# Fitting a minibinder to a nucleoside triphosphate pyrophosphatase

A proline set within a helix, an unusual place for one, marks the binding site on our target, a nucleoside triphosphate pyrophosphatase from Candidatus Gottesmanbacteria.

Target sequence: MIKVILASASLGRKKMLSYLNVPFNIISSTVEEEKIIGKDPLDTLTLRARLKAENVSDRLARAALTKGSVTSYLILSADSGAILDRQLIGKPKDRSDAVKILTQLSGCTHLFATAVYIIKIDINKSISKEVIQEGFAESLVTFRKLSRQDISSYLSLTDYTRYAGSYALVSAQDFITNIKGSTSNVIGLPLEIIIPIFKKYNFFKPKSTKSQ

Starting minibinder, 65 residues: LRKSDFEITRRHRVRDPDGEPMDIYEATIELRRDDGHTYLYHYWAFYDDEGRFIAFMILVVLLDR

A model of the two together, with the target as the first chain:
Amino acid sequence: MIKVILASASLGRKKMLSYLNVPFNIISSTVEEEKIIGKDPLDTLTLRARLKAENVSDRLARAALTKGSVTSYLILSADSGAILDRQLIGKPKDRSDAVKILTQLSGCTHLFATAVYIIKIDINKSISKEVIQEGFAESLVTFRKLSRQDISSYLSLTDYTRYAGSYALVSAQDFITNIKGSTSNVIGLPLEIIIPIFKKYNFFKPKSTKSQ
Amino acid sequence: LRKSDFEITRRHRVRDPDGEPMDIYEATIELRRDDGHTYLYHYWAFYDDEGRFIAFMILVVLLDR
């Protein structure tokens, strides 16, 4: 039996994954993501997702070997960012930074990308490690022009430091005039990547267990 | 709230990691509930190249309005 691990502290990713009726646990990485810079924005996201997945996989493998456990894990990590003018826009540092970011995005179309990295590890006296997925999804997100009051009101109602680009899709519906591509990607967990992999592992043993 | 209560507002085709086509159908509805709060319901349905159902998901978010 393969145990699913979400290597992310993101509430949005946790929520998305929880609605798939697939059991999983969360183990956050200890990687200092902001210090990891790749060759370009997409490479940066991919590298961050990879290092987070590797950090969690190494810790799980070490713990399982120490206990003499026989187990398998599928470790899923992701990293997201808004990209405008070829620059990666991550999470804001503070409110002033969030205002600057939303001002930049105002009236523009930006790229929103999420890198996904998935490692399978099998532990039986030794460790077997396989990269199942290294990829990303991209969406084009268009904002209407935002007034100072629009930005101020949004930031007062939103836990903005948690979100790449200073916004969450579901709370920023009023800002967004168009999305080309996956909306689950803009939330931070591209289901077009995740669902086919979960289907391959037969995780969708379907039974509706949650009320609607 | 049921799957049939949603209107499809977005459809797009993607390729899975093996390069096989997949159709994604999405729908969104905002509902004011009896508790006085407004909720966003976001639905996804996934179908393979042969039109077979793979999975669906409904996300429910309080909009705090």

Nothing here is measured: every structure and outcome is a computed prediction.

That proline is P196, and four binder strands lie across the site. Binder W44, F46 and M57 cover a hydrophobic patch that includes target M16, L20, L191 and I195. Binder E26, H42 and W44 hydrogen-bond to target T183, while binder D18 forms a salt bridge with target K200.

## 1. M22V

What happens when M22V shortens a side chain on the binder's second strand?

Prediction: The variant outperforms the start in silico and is carried forward.

Both residues rest against target P196. Valine favors strands, so it may provide the same contact from a steadier backbone.

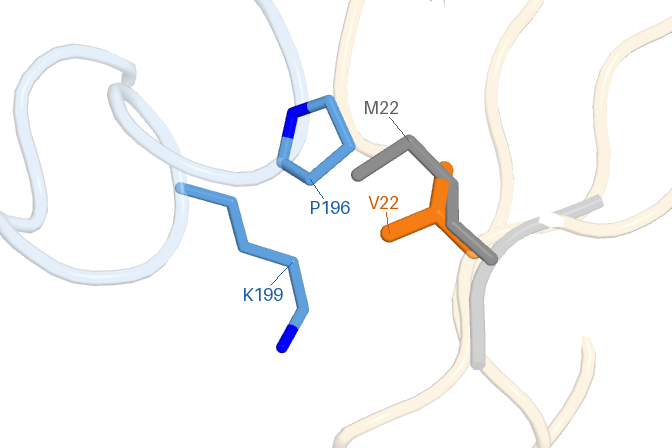
M22V near target P196 and K199, with the old side chain gray, the new one orange and target residues blue. Only one of the repeated predictions is pictured each time, with dashes for its possible hydrogen bonds; the text follows the consensus of the predictions, so the two can differ.

## 2. V14K, V22I, Y43L, F56Y

How does the binder take V14K, V22I, Y43L and F56Y, one change per strand?

Prediction: Predicted affinity falls sharply, and the changes are discarded.

Beforehand, binder V14, V22 and F56 touch target E192, P196 and S211, respectively. The variant cannot be placed reliably, so no contact identifies a culprit.

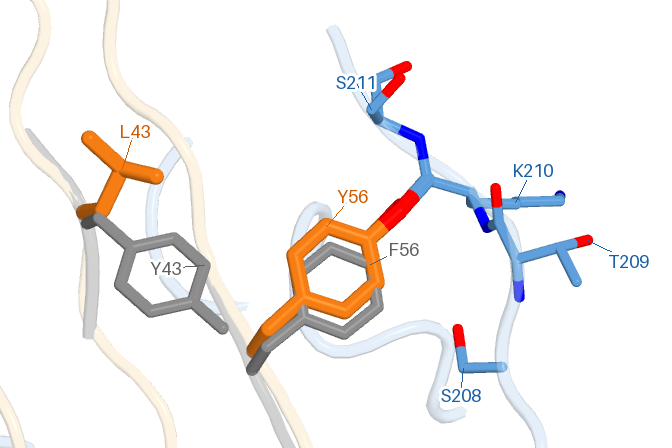
F56Y and Y43L, with target S208 through S211.

## 3. H42Y

What does H42Y do on the third strand?

Prediction: It is predicted to boost binding, and we keep it.

Histidine only grazes target Q173 and T183. Tyrosine lies against L169 and T183 and hydrogen-bonds to Q173, suggesting that its longer reach and hydroxyl suit this partly polar surface.

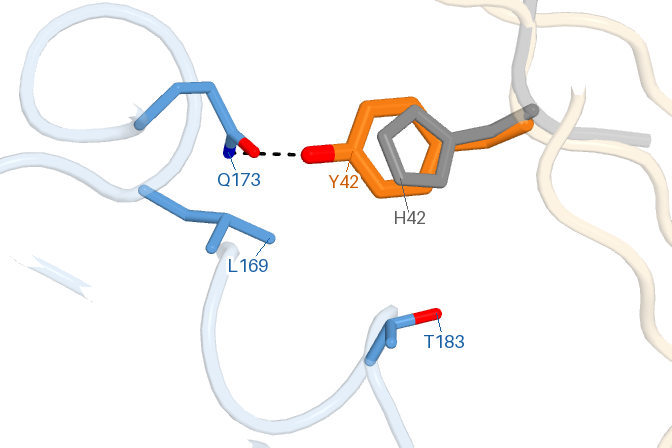
H42Y beside target L169, Q173 and T183.

## 4. M57Y, L63M, R65L

What if M57Y on the fourth strand accompanies L63M and R65L in the tail?

Prediction: This variant is predicted to bind far more weakly and is dropped.

Binder position 57 still meets target M16, Y19, L20 and L191, and position 63 still meets Q173. However, binder L59 loses target Y19, and binder V14 loses E192. A rigid tyrosine may fit less well than flexible methionine, though it is not tested alone.

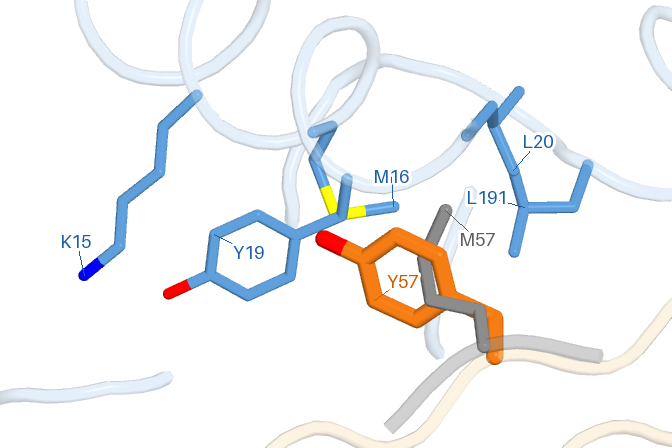
M57Y among target K15, M16, Y19, L20 and L191.

## 5. I54L

Does moving one methyl group, through I54L on the fourth strand, matter?

Prediction: The variant underperforms in silico, so isoleucine stays.

Isoleucine touches target K199 and F204, whereas leucine reaches only K199. In this pose, losing the aromatic neighbor plausibly explains the cost.

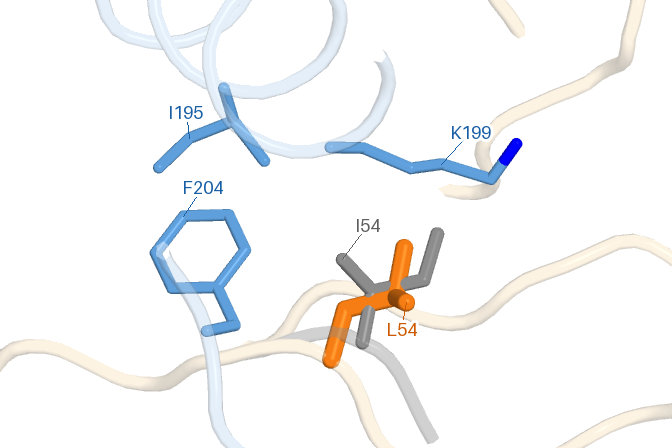
I54L near target I195, K199 and F204.

## 6. R10G

What follows when R10G removes a side chain from the first strand?

Prediction: Predicted affinity falls, and we retain arginine.

The contact with target G181 disappears, and binder W44 stops resting against target T183. Glycine may also loosen the strand.

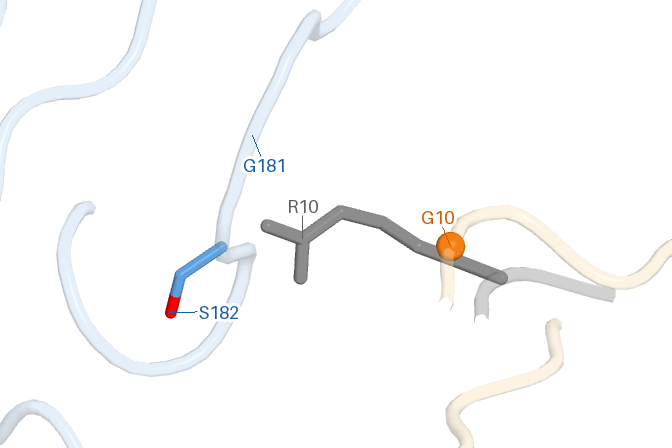
R10G beside target G181 and S182.

## 7. I58Q

How about I58Q, which puts a polar group on the fourth strand?

Prediction: Computed binding is essentially unchanged, and I58 remains.

Either residue merely brushes target Y19, so there is probably little to gain or lose.

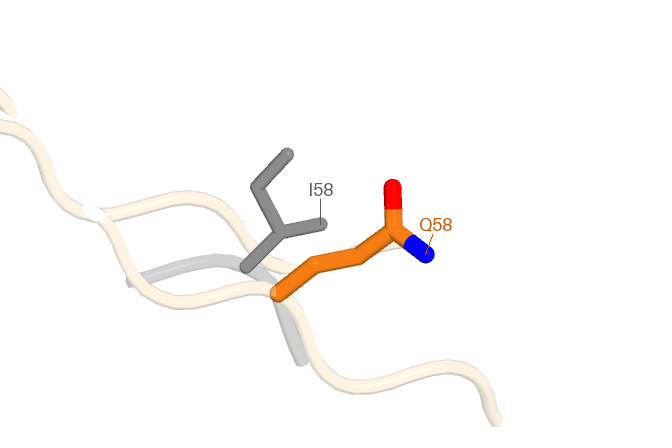
The I58Q change on the binder.

## 8. R10H, Y42S, F46W, A55W

Suppose R10H and Y42S arrive with two tryptophans, F46W and A55W. What then?

Prediction: The set is predicted to diminish binding greatly and is rejected.

No dependable pose emerges. Serine probably cannot span tyrosine's contacts, and the tryptophans may crowd target L191, I195 and F204, but these effects cannot be separated.

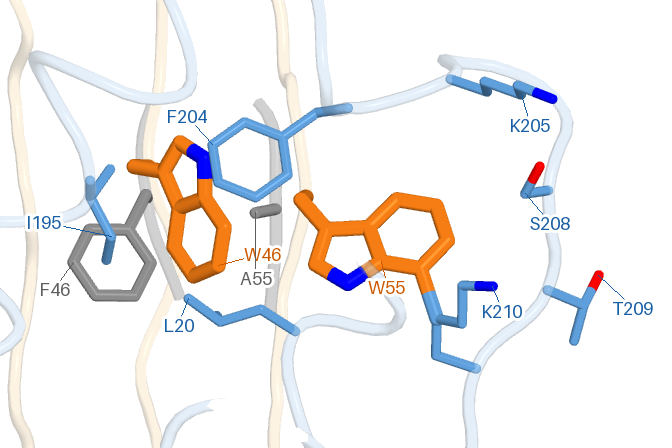
F46W and A55W, with target residues including L20, I195 and F204.

## 9. E20R, W44Y, I58V

Where do E20R, W44Y and I58V leave us?

Prediction: The variant underperforms the best design so far in silico and is set aside.

On the third strand, tyrosine hydrogen-bonds to target T183 and the S184 backbone but loses tryptophan's packing against T183 and I187. The other two positions hardly reach the target, so the smaller ring is the likeliest cause, though unproven.

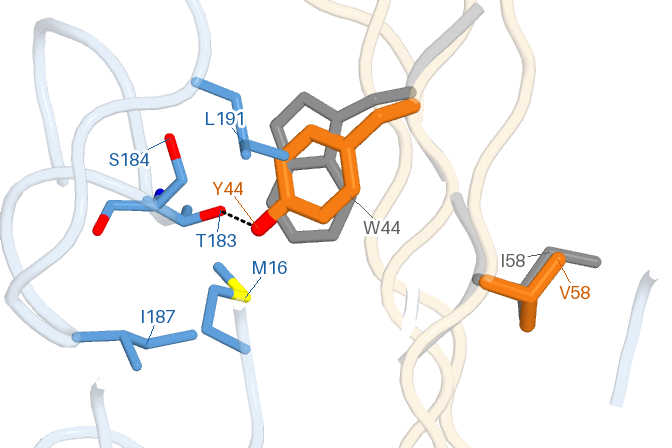
W44Y and I58V, with target M16, T183, S184, I187 and L191.

## 10. Y42S, W44Y, I54F, V61M

What do you expect from Y42S, W44Y, I54F and V61M together?

Prediction: Predicted affinity falls steeply, and none is adopted.

All four original residues touch the target, including binder V61 at target V170. Disturbing so much packing may be too costly, but the new pose is too uncertain to tell.

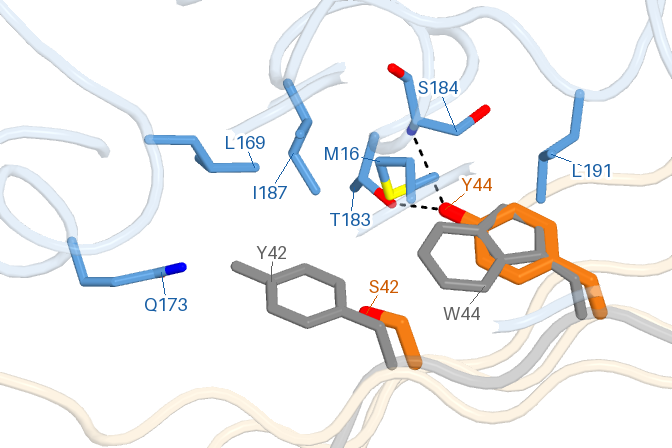
W44Y and Y42S, with target residues including Q173, T183 and L191.

## 11. V14R

Binder V14 lies against the acidic target E192. How does V14R fare?

Prediction: It is predicted to bind more weakly, so valine stays.

Arginine finds no stable partner. The binder shifts, its D16 and P17 losing target P196 and I197, although its E20 gains a salt bridge to K199. Nearby opposite charges do not necessarily pair.

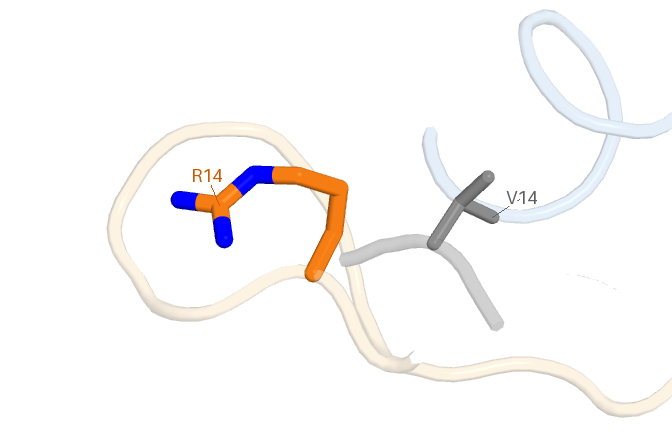
V14R, with the old binder laid onto the new pose.

## 12. R10S, E26L, W44F

What comes of combining R10S, E26L and W44F?

Prediction: The variant underperforms by a wide margin in silico and is discarded.

Its placement is unreliable. Leucine cannot reproduce the side-chain hydrogen bond from binder E26 to target T183, and phenylalanine offers less surface than tryptophan. Either could contribute.

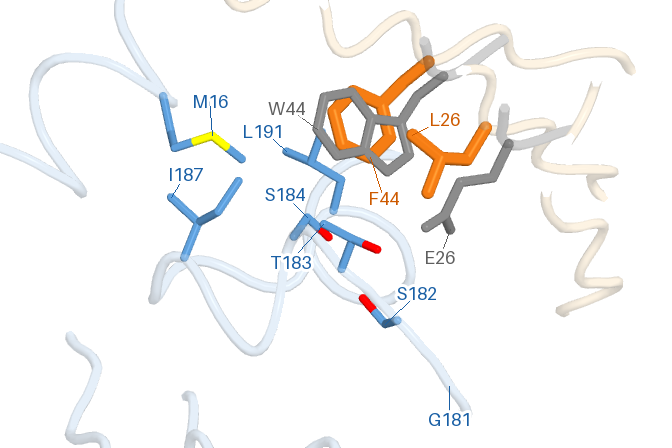
W44F and E26L, with target residues including T183, S184 and I187.

## 13. R10N, I54R, A55G

And if the changes are R10N, I54R and A55G?

Prediction: Predicted affinity rises, and all three are carried forward.

Binder N10 hydrogen-bonds to the backbone of target G181, where arginine simply rests. Binder R54 leaves target K199 and F204 to bond with the L20 backbone, and G55 gives up alanine's contact with F204. The pose shifts, bringing binder V14 onto target P196 and binder I24 onto I195. The benefit may lie in this reseating, and no single change can claim it.

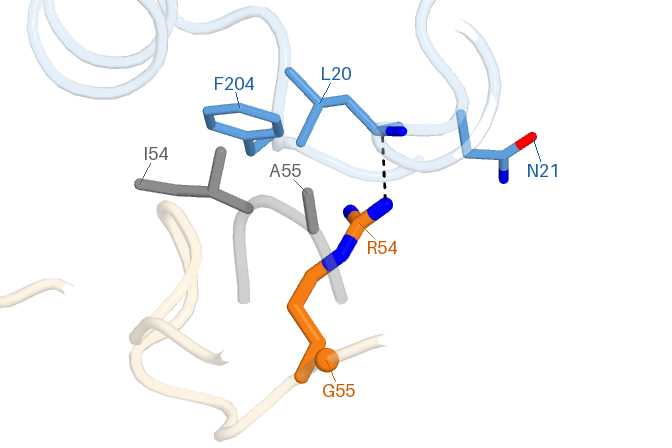
I54R and A55G near target L20, N21 and F204, with the old binder superimposed on the new pose.

## 14. R54L

In this new pose, what does R54L do?

Prediction: Modelled binding holds about level, so R54 stays.

The backbone bond to target L20 gives way to packing against K199 and F204, apparently an even trade. Leucine now reaches F204, which it misses in variant 5, so its fit seems to depend on its surroundings.

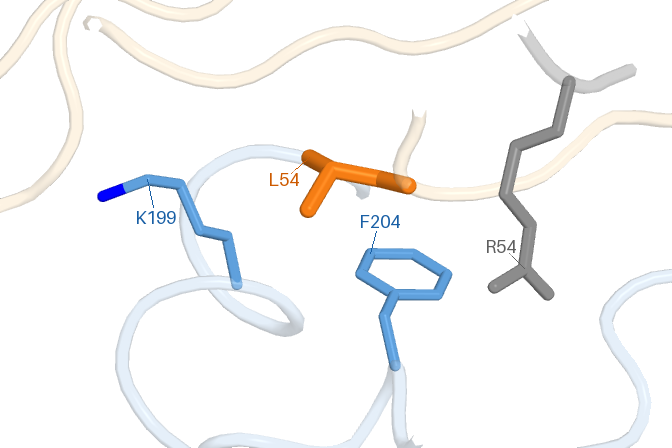
R54L near target K199 and F204, with the old binder superimposed on the new pose.

## 15. H12F, E20R, R54L, F56H

What if R54L comes with H12F, E20R and F56H?

Prediction: This variant is predicted to bind more tightly and becomes the best design so far.

On the first strand, F12 keeps histidine's contacts with target S182 and E192. Binder L54 meets target K199 and F204, R20 skims K199, and H56 surrenders phenylalanine's packing against M16, Y19 and L191. Since R54L alone is neutral, the others probably contribute, but the contacts do not explain how.

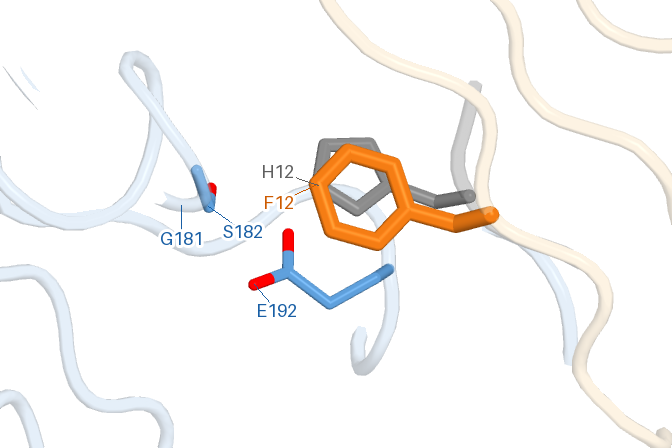
H12F beside target G181, S182 and E192.

## 16. N10R, V22I, Y42H, W44Y

How do two reversions, N10R and Y42H, combine with V22I and W44Y?

Prediction: They are predicted to diminish binding severely and are not kept.

No trustworthy pose results. The changes replace the binder's hydrogen-bond partners for target G181 and Q173 and shrink the ring against L191, any of which could matter.

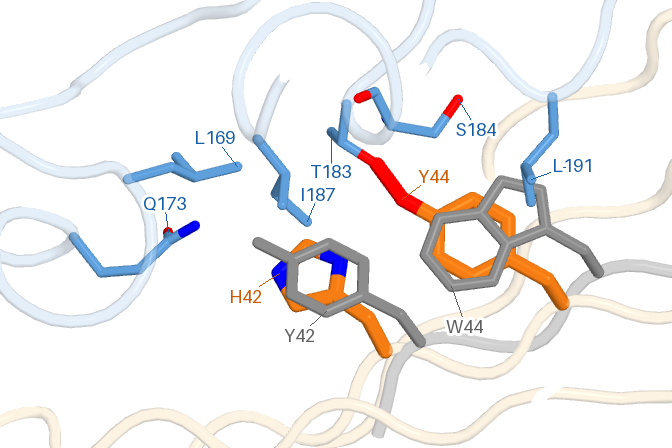
W44Y and Y42H, with target residues including Q173, T183 and L191.

## 17. P21L, E30R, R33G

Do P21L, E30R and R33G, all on the second strand, make a difference?

Prediction: Expected affinity stays about the same, and the best design so far stands.

None of these positions holds a lasting target contact before or after, which probably explains the indifference.

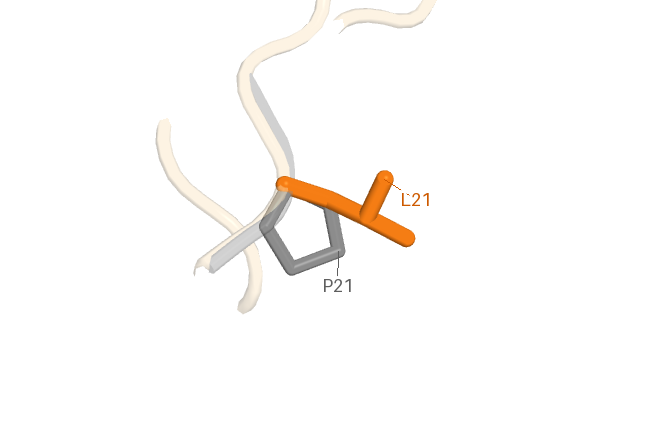
The P21L change on the binder.

## 18. Y42Q

What happens when Y42Q exchanges a ring for an amide?

Prediction: The variant is predicted to bind more weakly, so tyrosine remains.

Glutamine loses the hydrogen bond to target Q173 and the packing against T183, only skimming L169, V170 and I187. A polar tip without tyrosine's ring and reach appears insufficient.

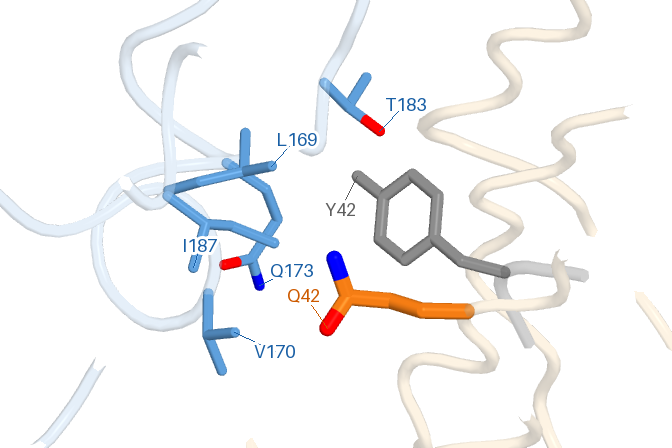
Y42Q among target L169, V170, Q173, T183 and I187.

## What this target wants

The overall best is variant 15, which far outperforms the start in silico. It carries R10N, H12F, E20R, M22V, H42Y, I54L, A55G and F56H.

Final sequence: LRKSDFEITNRFRVRDPDGRPVDIYEATIELRRDDGHTYLYYYWAFYDDEGRFLGHMILVVLLDR

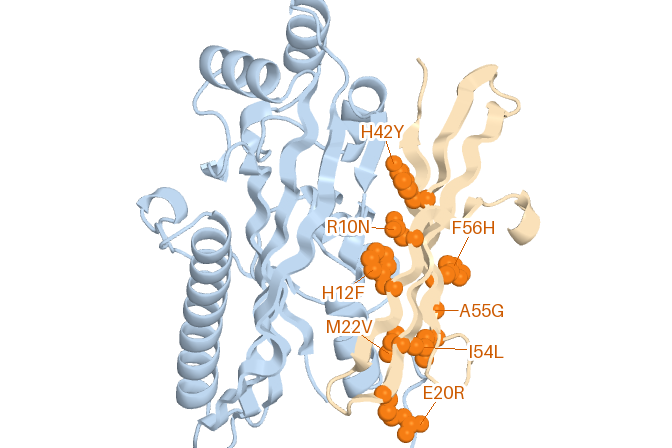
The final complex, with the target pale blue, the binder pale orange and side chains that differ from the start as orange spheres.

The predictions favor a hydrophobic center, with binder W44, F46 and M57 gathered around target L191. Every variant replacing one of them underperforms, although each includes other changes.

Beside that center, the favored design places hydrogen bonds from binder Y42 to target Q173, from E26 to T183, and from N10 to the G181 backbone. Tyrosine at 42 has the clearest support, outperforming both histidine and glutamine in single changes.

Around target P196, the predictions favor compact valines at binder positions 14 and 22, while the acidic D16 and D18 pair with target K199 and K200. Position 54 depends on the pose, accepting leucine or arginine after the shift.

The computed results argue against glycine at 10, arginine at 14 and, less certainly, smaller rings at 44 or bulkier residues at 46, 55 and 57. The changes tried at 21, 30, 33 and 58 appear to offer little.